Student: A lone phenylalanine sits among the helical residues of this site on the Rhizobium biofilm development protein YmgB/AriR. The binder is an antibody Fv, numbered sequentially along each chain.

The target: MARDDFAANDAPLQNEDIVICKRVFDHICAAEHVRGDDACDELATLIIRLYQRGVTNEHSLEQLLARIAKKQR

The starting design: VH: EVQLVQSGAEVKKPGESLKISCKGSGYISAFSAIGWVRQMPGKGLEWMGMIYPHLGQKYYSEKFKVQVTISADKSISTAYLQWSSLKASDTAMYYCARPSPGKVNALDYWGQGTLVTVSS VL: DIVMTQTPLSLSVTPGQPASISCRSSQSVVSSSGRTYLHWYLQKPGQSPQLLIYEGSNRASGVPDRFSGSGSGTDFTLKISRVEAEDVGVYYCMQGLDITLTFGQGTKVEIK

Here is the predicted structure of the unmutated complex.
């Protein structure tokens, strides 16, 4: 039985963390033409989950997420 | 279309508390933020801080960190700016503002402003 | 905090003539991915600020093409090719790169 991860419920993002996550979000939204509220929310959730699981390098996050976003097309 | 509607003007005395509001329309994602900007009479714009309502996390500029409280109620898409004890130097216009996703914190939506006057 | 410095702080311009406003930041406002976190706002008399130019050079919706932005790194310029009466107000640059956003001091543009 799949369960939501705790990303929506939790771990506080410090200043440095939120800055990195938001920069990645803005980059992917622009570069991959992510549009619409649901798609943006899914992207934001995924970024936070990946970050909290240890993918904390801005470039690494951008590269991984760009690949995922392209497959969705 | 996103609109930010702020609560009405306030006239207060020093020492009183105050909570002003900014109600947004439209969807709020995890990285939707609502920020507050102060403009003292005849002066420029000053960023006070912001809240990410979905994350429940807030970030202050250092100047305002202990002077105000920023909060939100995501269930009604409303952000708040709050003073526990107003000073005359808090007299200013207060704007809320919101960036669009993907526009790298460009503040493309602004409330109409709430004038706060604090005088003896 | 990233300090944003505008020059001049005041301009008096004859209608139809160009205007140019400089904004300098204390450190680069371009991210590692190459995005420019520099934006321009206009606050007309008695109004809320409105977004004019985002990401250094992109005009916001409804902004006439007489407004243009340029620059990179720490050095940015807003130009109005032919100033009109409706362009009166205070122009602000702002950086959105840091957790604390910061504005320039503002440049008041008047018609003489």
């Amino acid at each position: 039985m799949a369960r939501d991860d705790f990303a929506a419920n939790d771990a506080p993002l410090q200043n440095e963390d939120i800055v990195i996550c938001k920069r990645v979000f803005d980059h992917i939204c622009a570069a991959e033409h992510v549009r619409g509220d649901d798609a943006c929310d899914e992207l934001a959730t995924l970024i936070i989950r990946l970050y909290q699981r240890g993918v904390t390098n801005e470039h690494s996050l951008e590269q991984l997420l760009a690949r995922i976003a392209k497959k969705q097309r | 279309e996103v609109q930010l509607v702020q609560s009405g003007a306030e006239v207060k005395k020093p020492g009183e508390s105050l909570k002003i509001s900014c109600k947004g329309s439209g969807y709020i994602s995890a990285f939707s933020a609502i920020g507050w900007v102060r403009q003292m009479p005849g002066k420029g714009l000053e960023w006070m801080g912001m809240i990410y309502p979905h994350l429940g996390q807030k970030y202050y500029s250092e100047k305002f960190k202990v002077q105000v409280t920023i909060s939100a109620d995501k269930s009604i898409s409303t952000a708040y700016l709050q003073w526990s004890s107003l000073k005359a130097s808090d007299t200013a216009m207060y704007y809320c503002a919101r960036p669009s996703p993907g526009k790298v914190n460009a503040l493309d939506y602004w409330g109409q402003g709430t004038l706060v006057t604090v005088s003896s | 905090d990233i300090v944003m410095t505008q020059t001049p702080l005041s301009l008096s311009v004859t209608p139809g003539q160009p205007a140019s406003i400089s904004c300098r930041s204390s450190q680069s406002v371009v991210s590692s991915s190459g995005r420019t976190y520099l934006h321009w706002y206009l606050q007309k008399p008695g109004q809320s600020p409105q977004l004019l130019i985002y990401e250094g050079s992109n005009r916001a919706s409804g902004v006439p093409d007489r407004f243009s932005g340029s620059g990179s790194g720490t050095d940015f310029t807003l130009k109005i090719s032919r100033v009109e009466a409706e362009d009166v107000g205070v122009y602000y640059c702002m950086q959105g790169l840091d957790i604390t956003l910061t504005f320039g001091q503002g440049t008041k543009v008047e018609i003489k």

Tutor: The structures are computed, so read every effect on binding as a prediction too. That phenylalanine is target F25, which meets heavy F31 and P101.

Student: Heavy A30, in CDR-H1, only grazes target D41 and A44. Does A30→I give better affinity than the start has?

Tutor: Yes, better predicted affinity, so this becomes the working design. The isoleucine rests against both residues, and its backbone hydrogen-bonds to D41, although heavy V104 eases off target D26. The larger side chain probably fills space that alanine leaves open.

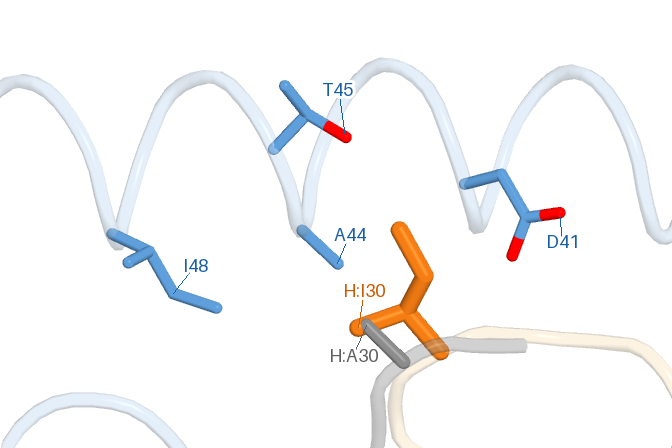
Heavy A30→I beside target D41 and A44, with the old side chain gray, the new one orange and target residues blue. Throughout, dashed lines are the polar contacts of just the one model drawn; the text follows the consensus of the predictions, so the two can differ.

Student: Heavy F31 lies against target I18, C21, K22, F25, A44 and I48, heavy Y52 meets I18, and light S33 skims E58 and E62. Do heavy F31→N and Y52→R with light S33→Y make a better or a worse binder?

Tutor: A far worse one, by prediction, so they are dropped. The candidate has no reliable placement from which to read contacts. Swapping aromatic rings for polar groups over a largely hydrophobic patch is a plausible cause, but no single mutation can be blamed.

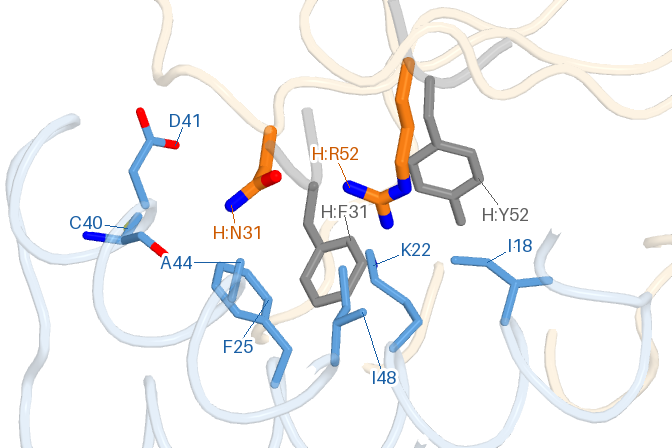
Heavy F31→N and Y52→R, laid onto the earlier design's pose, near target I18, K22, F25, A44 and I48.

Student: Heavy G26, in CDR-H1, has no lasting contact with the target. Might G26→K bind more poorly?

Tutor: No; predicted binding is similar, and glycine stays. The lysine finds no steady partner either, which probably explains it.

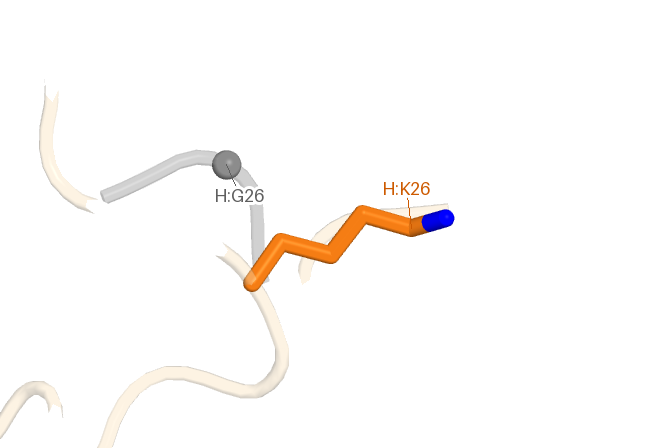
Heavy G26→K, with no target residue near enough to draw.

Student: Heavy V104, in CDR-H3, now just brushes target D26. What affinity change is expected for V104→S?

Tutor: A predicted increase, and serine joins the working design. It too only brushes D26, but light R35 now leans on that aspartate, light Y37 hydrogen-bonds to it, and the heavy S100 backbone bonds to target K22. Heavy P101 leaves target F25, and light Y37 leaves target R23. A small polar residue may let its neighbors settle around the charged D26.

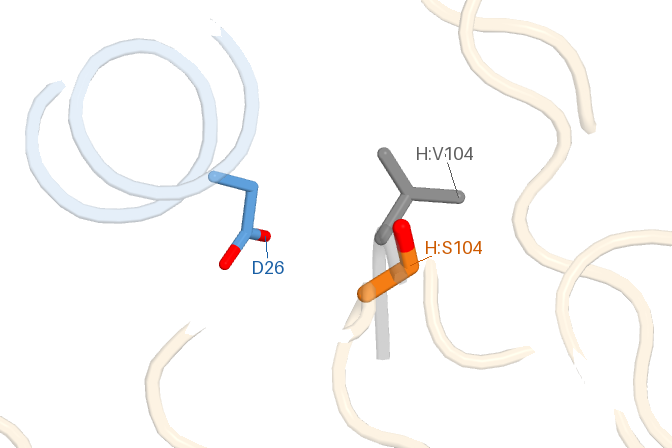
Heavy V104→S beside target D26.

Student: Light R35, in CDR-L1, lies along target D26 and H27. Should I prioritize R35→Y?

Tutor: No, deprioritize it; modeled binding falls. Tyrosine keeps H27 but loses D26, while light S33 and Y37 gain hydrogen bonds to target E62 and H27, respectively. In this setting, those gains may not repay the lost contact with an acidic residue.

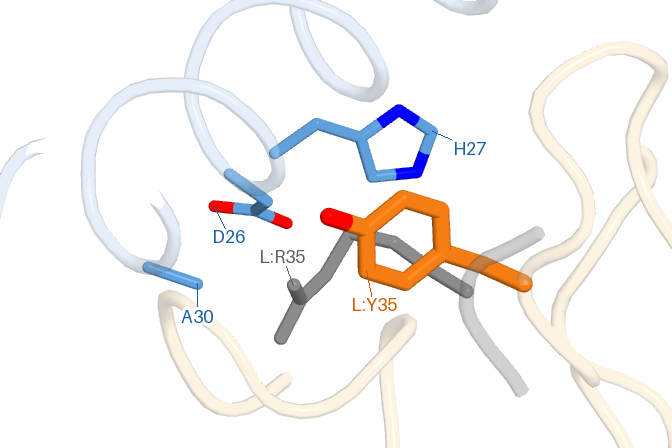
Light R35→Y near target D26, H27 and A30.

Student: Heavy Y27 contacts target D37 and hydrogen-bonds to D41. Heavy Y59 bonds to the target L13 backbone and covers N15 and I18, and light S33 touches target H27. Could heavy Y27→F and Y59→D with light S33→T cost some grip?

Tutor: Yes, the predicted grip loosens, so none is kept. Heavy F27 has no steady contact, heavy D59 hardly reaches target N15, and light T33 still meets H27. Target I18 trades heavy F31 for heavy L55 and Q57. The lost tyrosine contacts probably matter, though the mutations' effects cannot be separated.

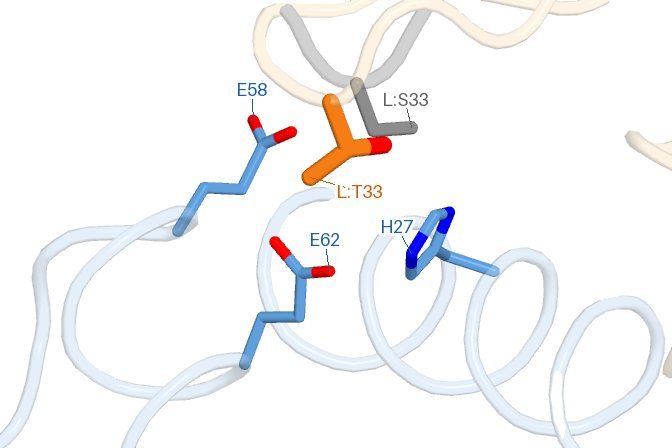
Light S33→T near target H27, E58 and E62.

Student: Light I99, in CDR-L3, sits against target N15 and V19. Does I99→S give better affinity than the working design has?

Tutor: No, about equal computed affinity, and isoleucine stays. Serine keeps only a faint touch on V19. Heavy CDR-H2 loses contacts at target P12 and L13 but gains others at N15 and I18, which may compensate.

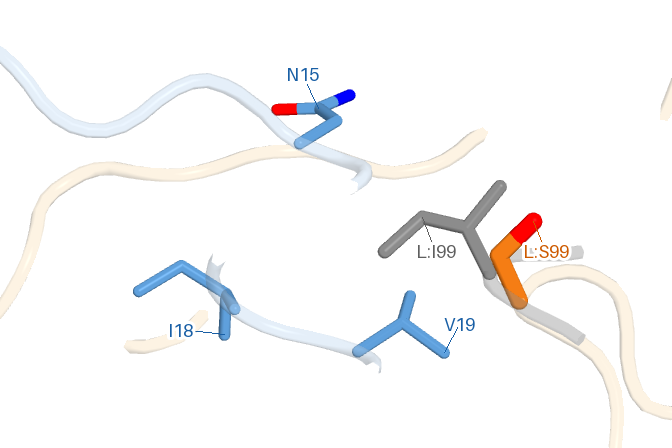
Light I99→S near target N15, I18 and V19.

Student: Heavy K58 in CDR-H2 and heavy P99 in CDR-H3 make no stable contacts, while heavy Y59 holds target L13, N15 and I18. Would you assess K58→T, Y59→F and P99→S together as better or worse?

Tutor: A better binder in the predictions, and all three carry forward. The heavy T58 backbone hydrogen-bonds to N15, heavy F59 covers N15 and I18 without the L13 bond, and heavy S99 stays clear. Heavy Q57 gains N15 and I18, and heavy P101 regains target F25, though some contacts go, including heavy F31 with I18. A closer fit around N15 may be the reason, but the credit belongs to the set.

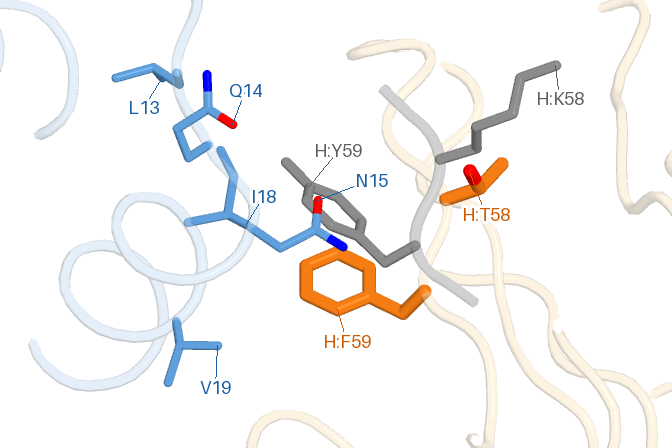
Heavy Y59→F and K58→T near target L13, N15 and I18.

Student: Given that backbone bond to target N15, might heavy T58→Y bind more poorly?

Tutor: No; similar binding is expected, and threonine remains. Tyrosine makes the same bond, which presumably depends little on the side chain.

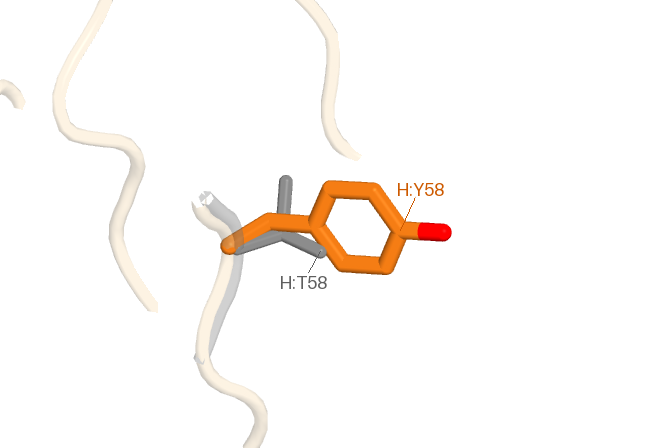
Heavy T58→Y, with no target residue close enough to show.

Student: Light R35 still rests on target D26 and H27. What affinity change is expected for R35→Y in the present working design?

Tutor: None to speak of in the predictions, so arginine stays. Tyrosine meets target H27 and A30, light S31 and Y37 hydrogen-bond to H27, and light S33 bonds to target E62. The added A30 and S31 contacts may offset losing D26 this time. A mutation's cost can depend on the rest of the binder.

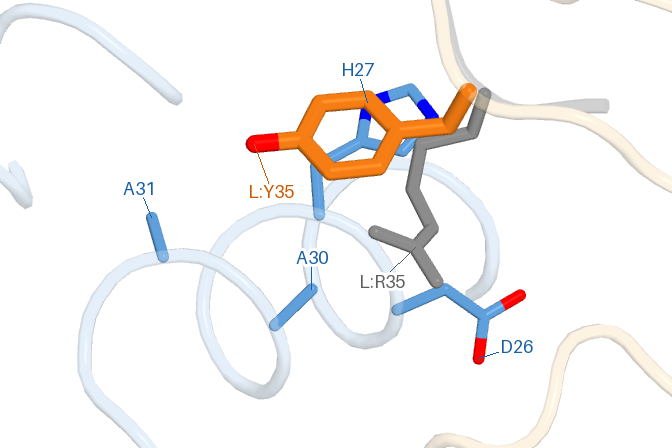
Light R35→Y near target D26, H27, A30 and A31.

Student: Light S32, in CDR-L1, hydrogen-bonds to target E58. Should I prioritize S32→K?

Tutor: There is no particular reason to; computed binding is unchanged. Lysine lies against E58 without forming a salt bridge, apparently trading one modest contact for another.

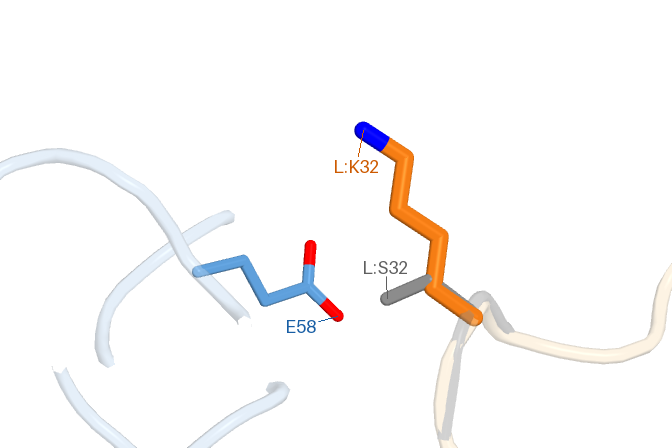
Light S32→K beside target E58.

Student: Heavy Y52, in CDR-H2, leans on target I18. Could Y52→F cost some grip?

Tutor: No, the modeled grip stays as before, and tyrosine is retained. Phenylalanine only grazes target K22. Among other shifts, light L97 releases target R23, light S31 picks it up, and heavy F59 reaches target V19, so gains and losses may cancel.

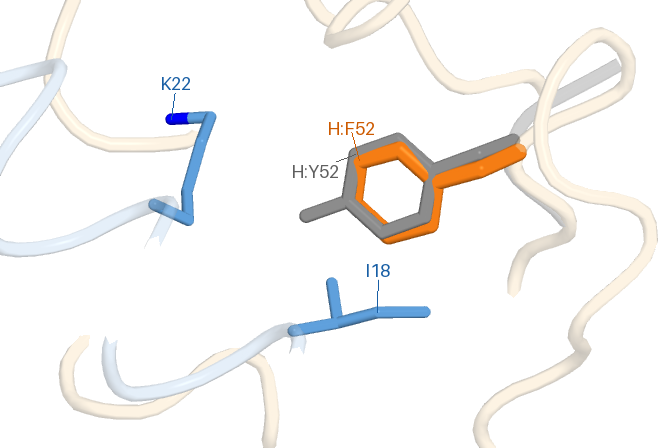
Heavy Y52→F near target I18 and K22.

Student: Heavy G102, in CDR-H3, hydrogen-bonds through its backbone to target D26. Does G102→S give better affinity?

Tutor: No, poorer predicted affinity, so glycine stays. Serine loses that bond and just reaches target C40. The binder shifts, gaining a salt bridge from light D98 to target R23 but losing contacts with target N15, I18 and E58. The loop probably needs glycine's small size or flexibility to present its backbone to D26.

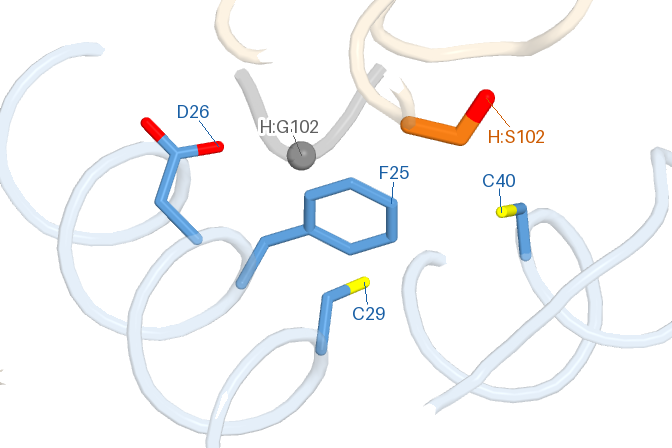
Heavy G102→S near target F25, D26, C29 and C40.

Student: Heavy Y27 lies against target D37 and D41, hydrogen-bonding to the latter. Would Y27→R make a better or a worse binder?

Tutor: Neither; it is predicted to stay comparable and is not adopted. Arginine keeps D37 and forms salt bridges with target D38 and D41, while heavy Q57 loses its bond to target N15. Pairing charges means shedding water, which may use up the gain.

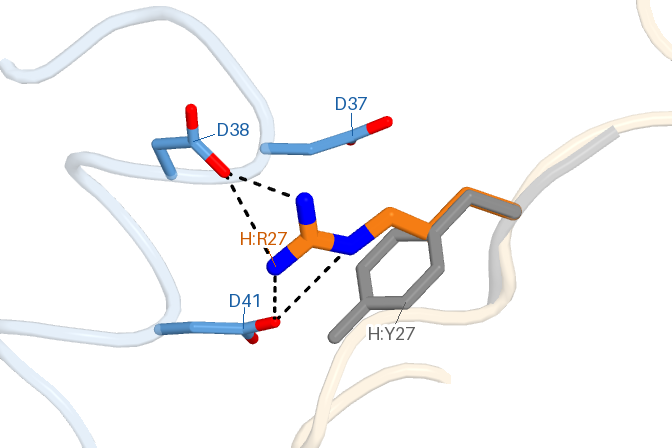
Heavy Y27→R near target D37, D38 and D41.

Student: Back at light R35, against target D26 and H27, might R35→N bind more poorly?

Tutor: No; the modeled binding is similar. Asparagine touches and hydrogen-bonds to H27, and light S33 bonds to target E62, though heavy Q57 loses its N15 bond. The new bonds may make up for leaving D26.

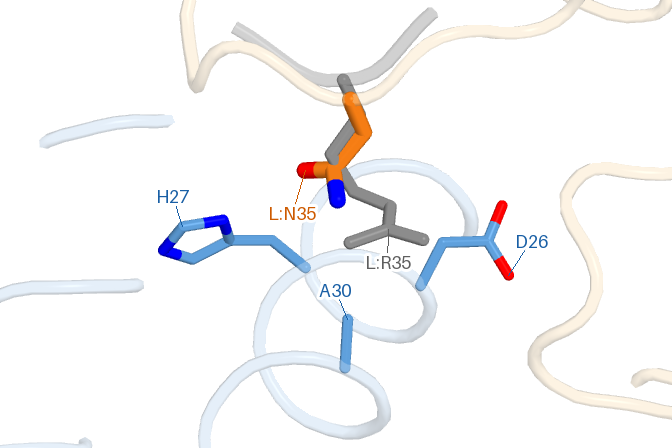
Light R35→N near target D26, H27 and A30.

Student: Which candidate ranks best overall?

Tutor: The one carrying heavy A30→I, K58→T, Y59→F, P99→S and V104→S. It is predicted to bind far better than the start, with a confidently modeled interface.

Its sequence: VH: EVQLVQSGAEVKKPGESLKISCKGSGYISIFSAIGWVRQMPGKGLEWMGMIYPHLGQTFYSEKFKVQVTISADKSISTAYLQWSSLKASDTAMYYCARSSPGKSNALDYWGQGTLVTVSS VL: DIVMTQTPLSLSVTPGQPASISCRSSQSVVSSSGRTYLHWYLQKPGQSPQLLIYEGSNRASGVPDRFSGSGSGTDFTLKISRVEAEDVGVYYCMQGLDITLTFGQGTKVEIK

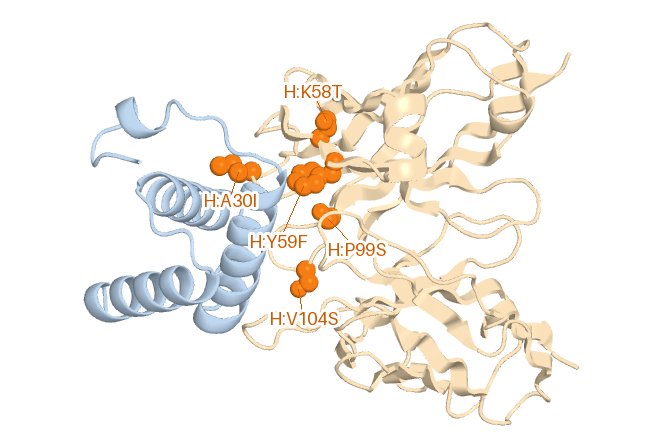
The final complex, with the target pale blue, the binder pale orange and side chains that differ from the start as orange spheres.

Student: So what does this target want from a binder?

Tutor: The predictions favor hydrophobic bulk in CDR-H1: isoleucine at heavy 30 against target D41 and A44, and phenylalanine at heavy 31 over target C21, F25 and I48. They favor an aromatic ring at heavy 59 over target N15 and I18, though the evidence at 31 and 59 comes from combined mutations. Near target D26, they favor glycine at heavy 102 and a small polar serine at heavy 104.

Heavy 27 can meet the acidic patch with tyrosine or arginine. Heavy 26, 52 and 58 and light 32 and 99 tolerate the single substitutions tried, while tolerance at light 35 depends on context. The predictions argue against adding a side chain at heavy 102 or replacing several interface aromatics at once, and they give no reward simply for placing a positive charge beside an acid.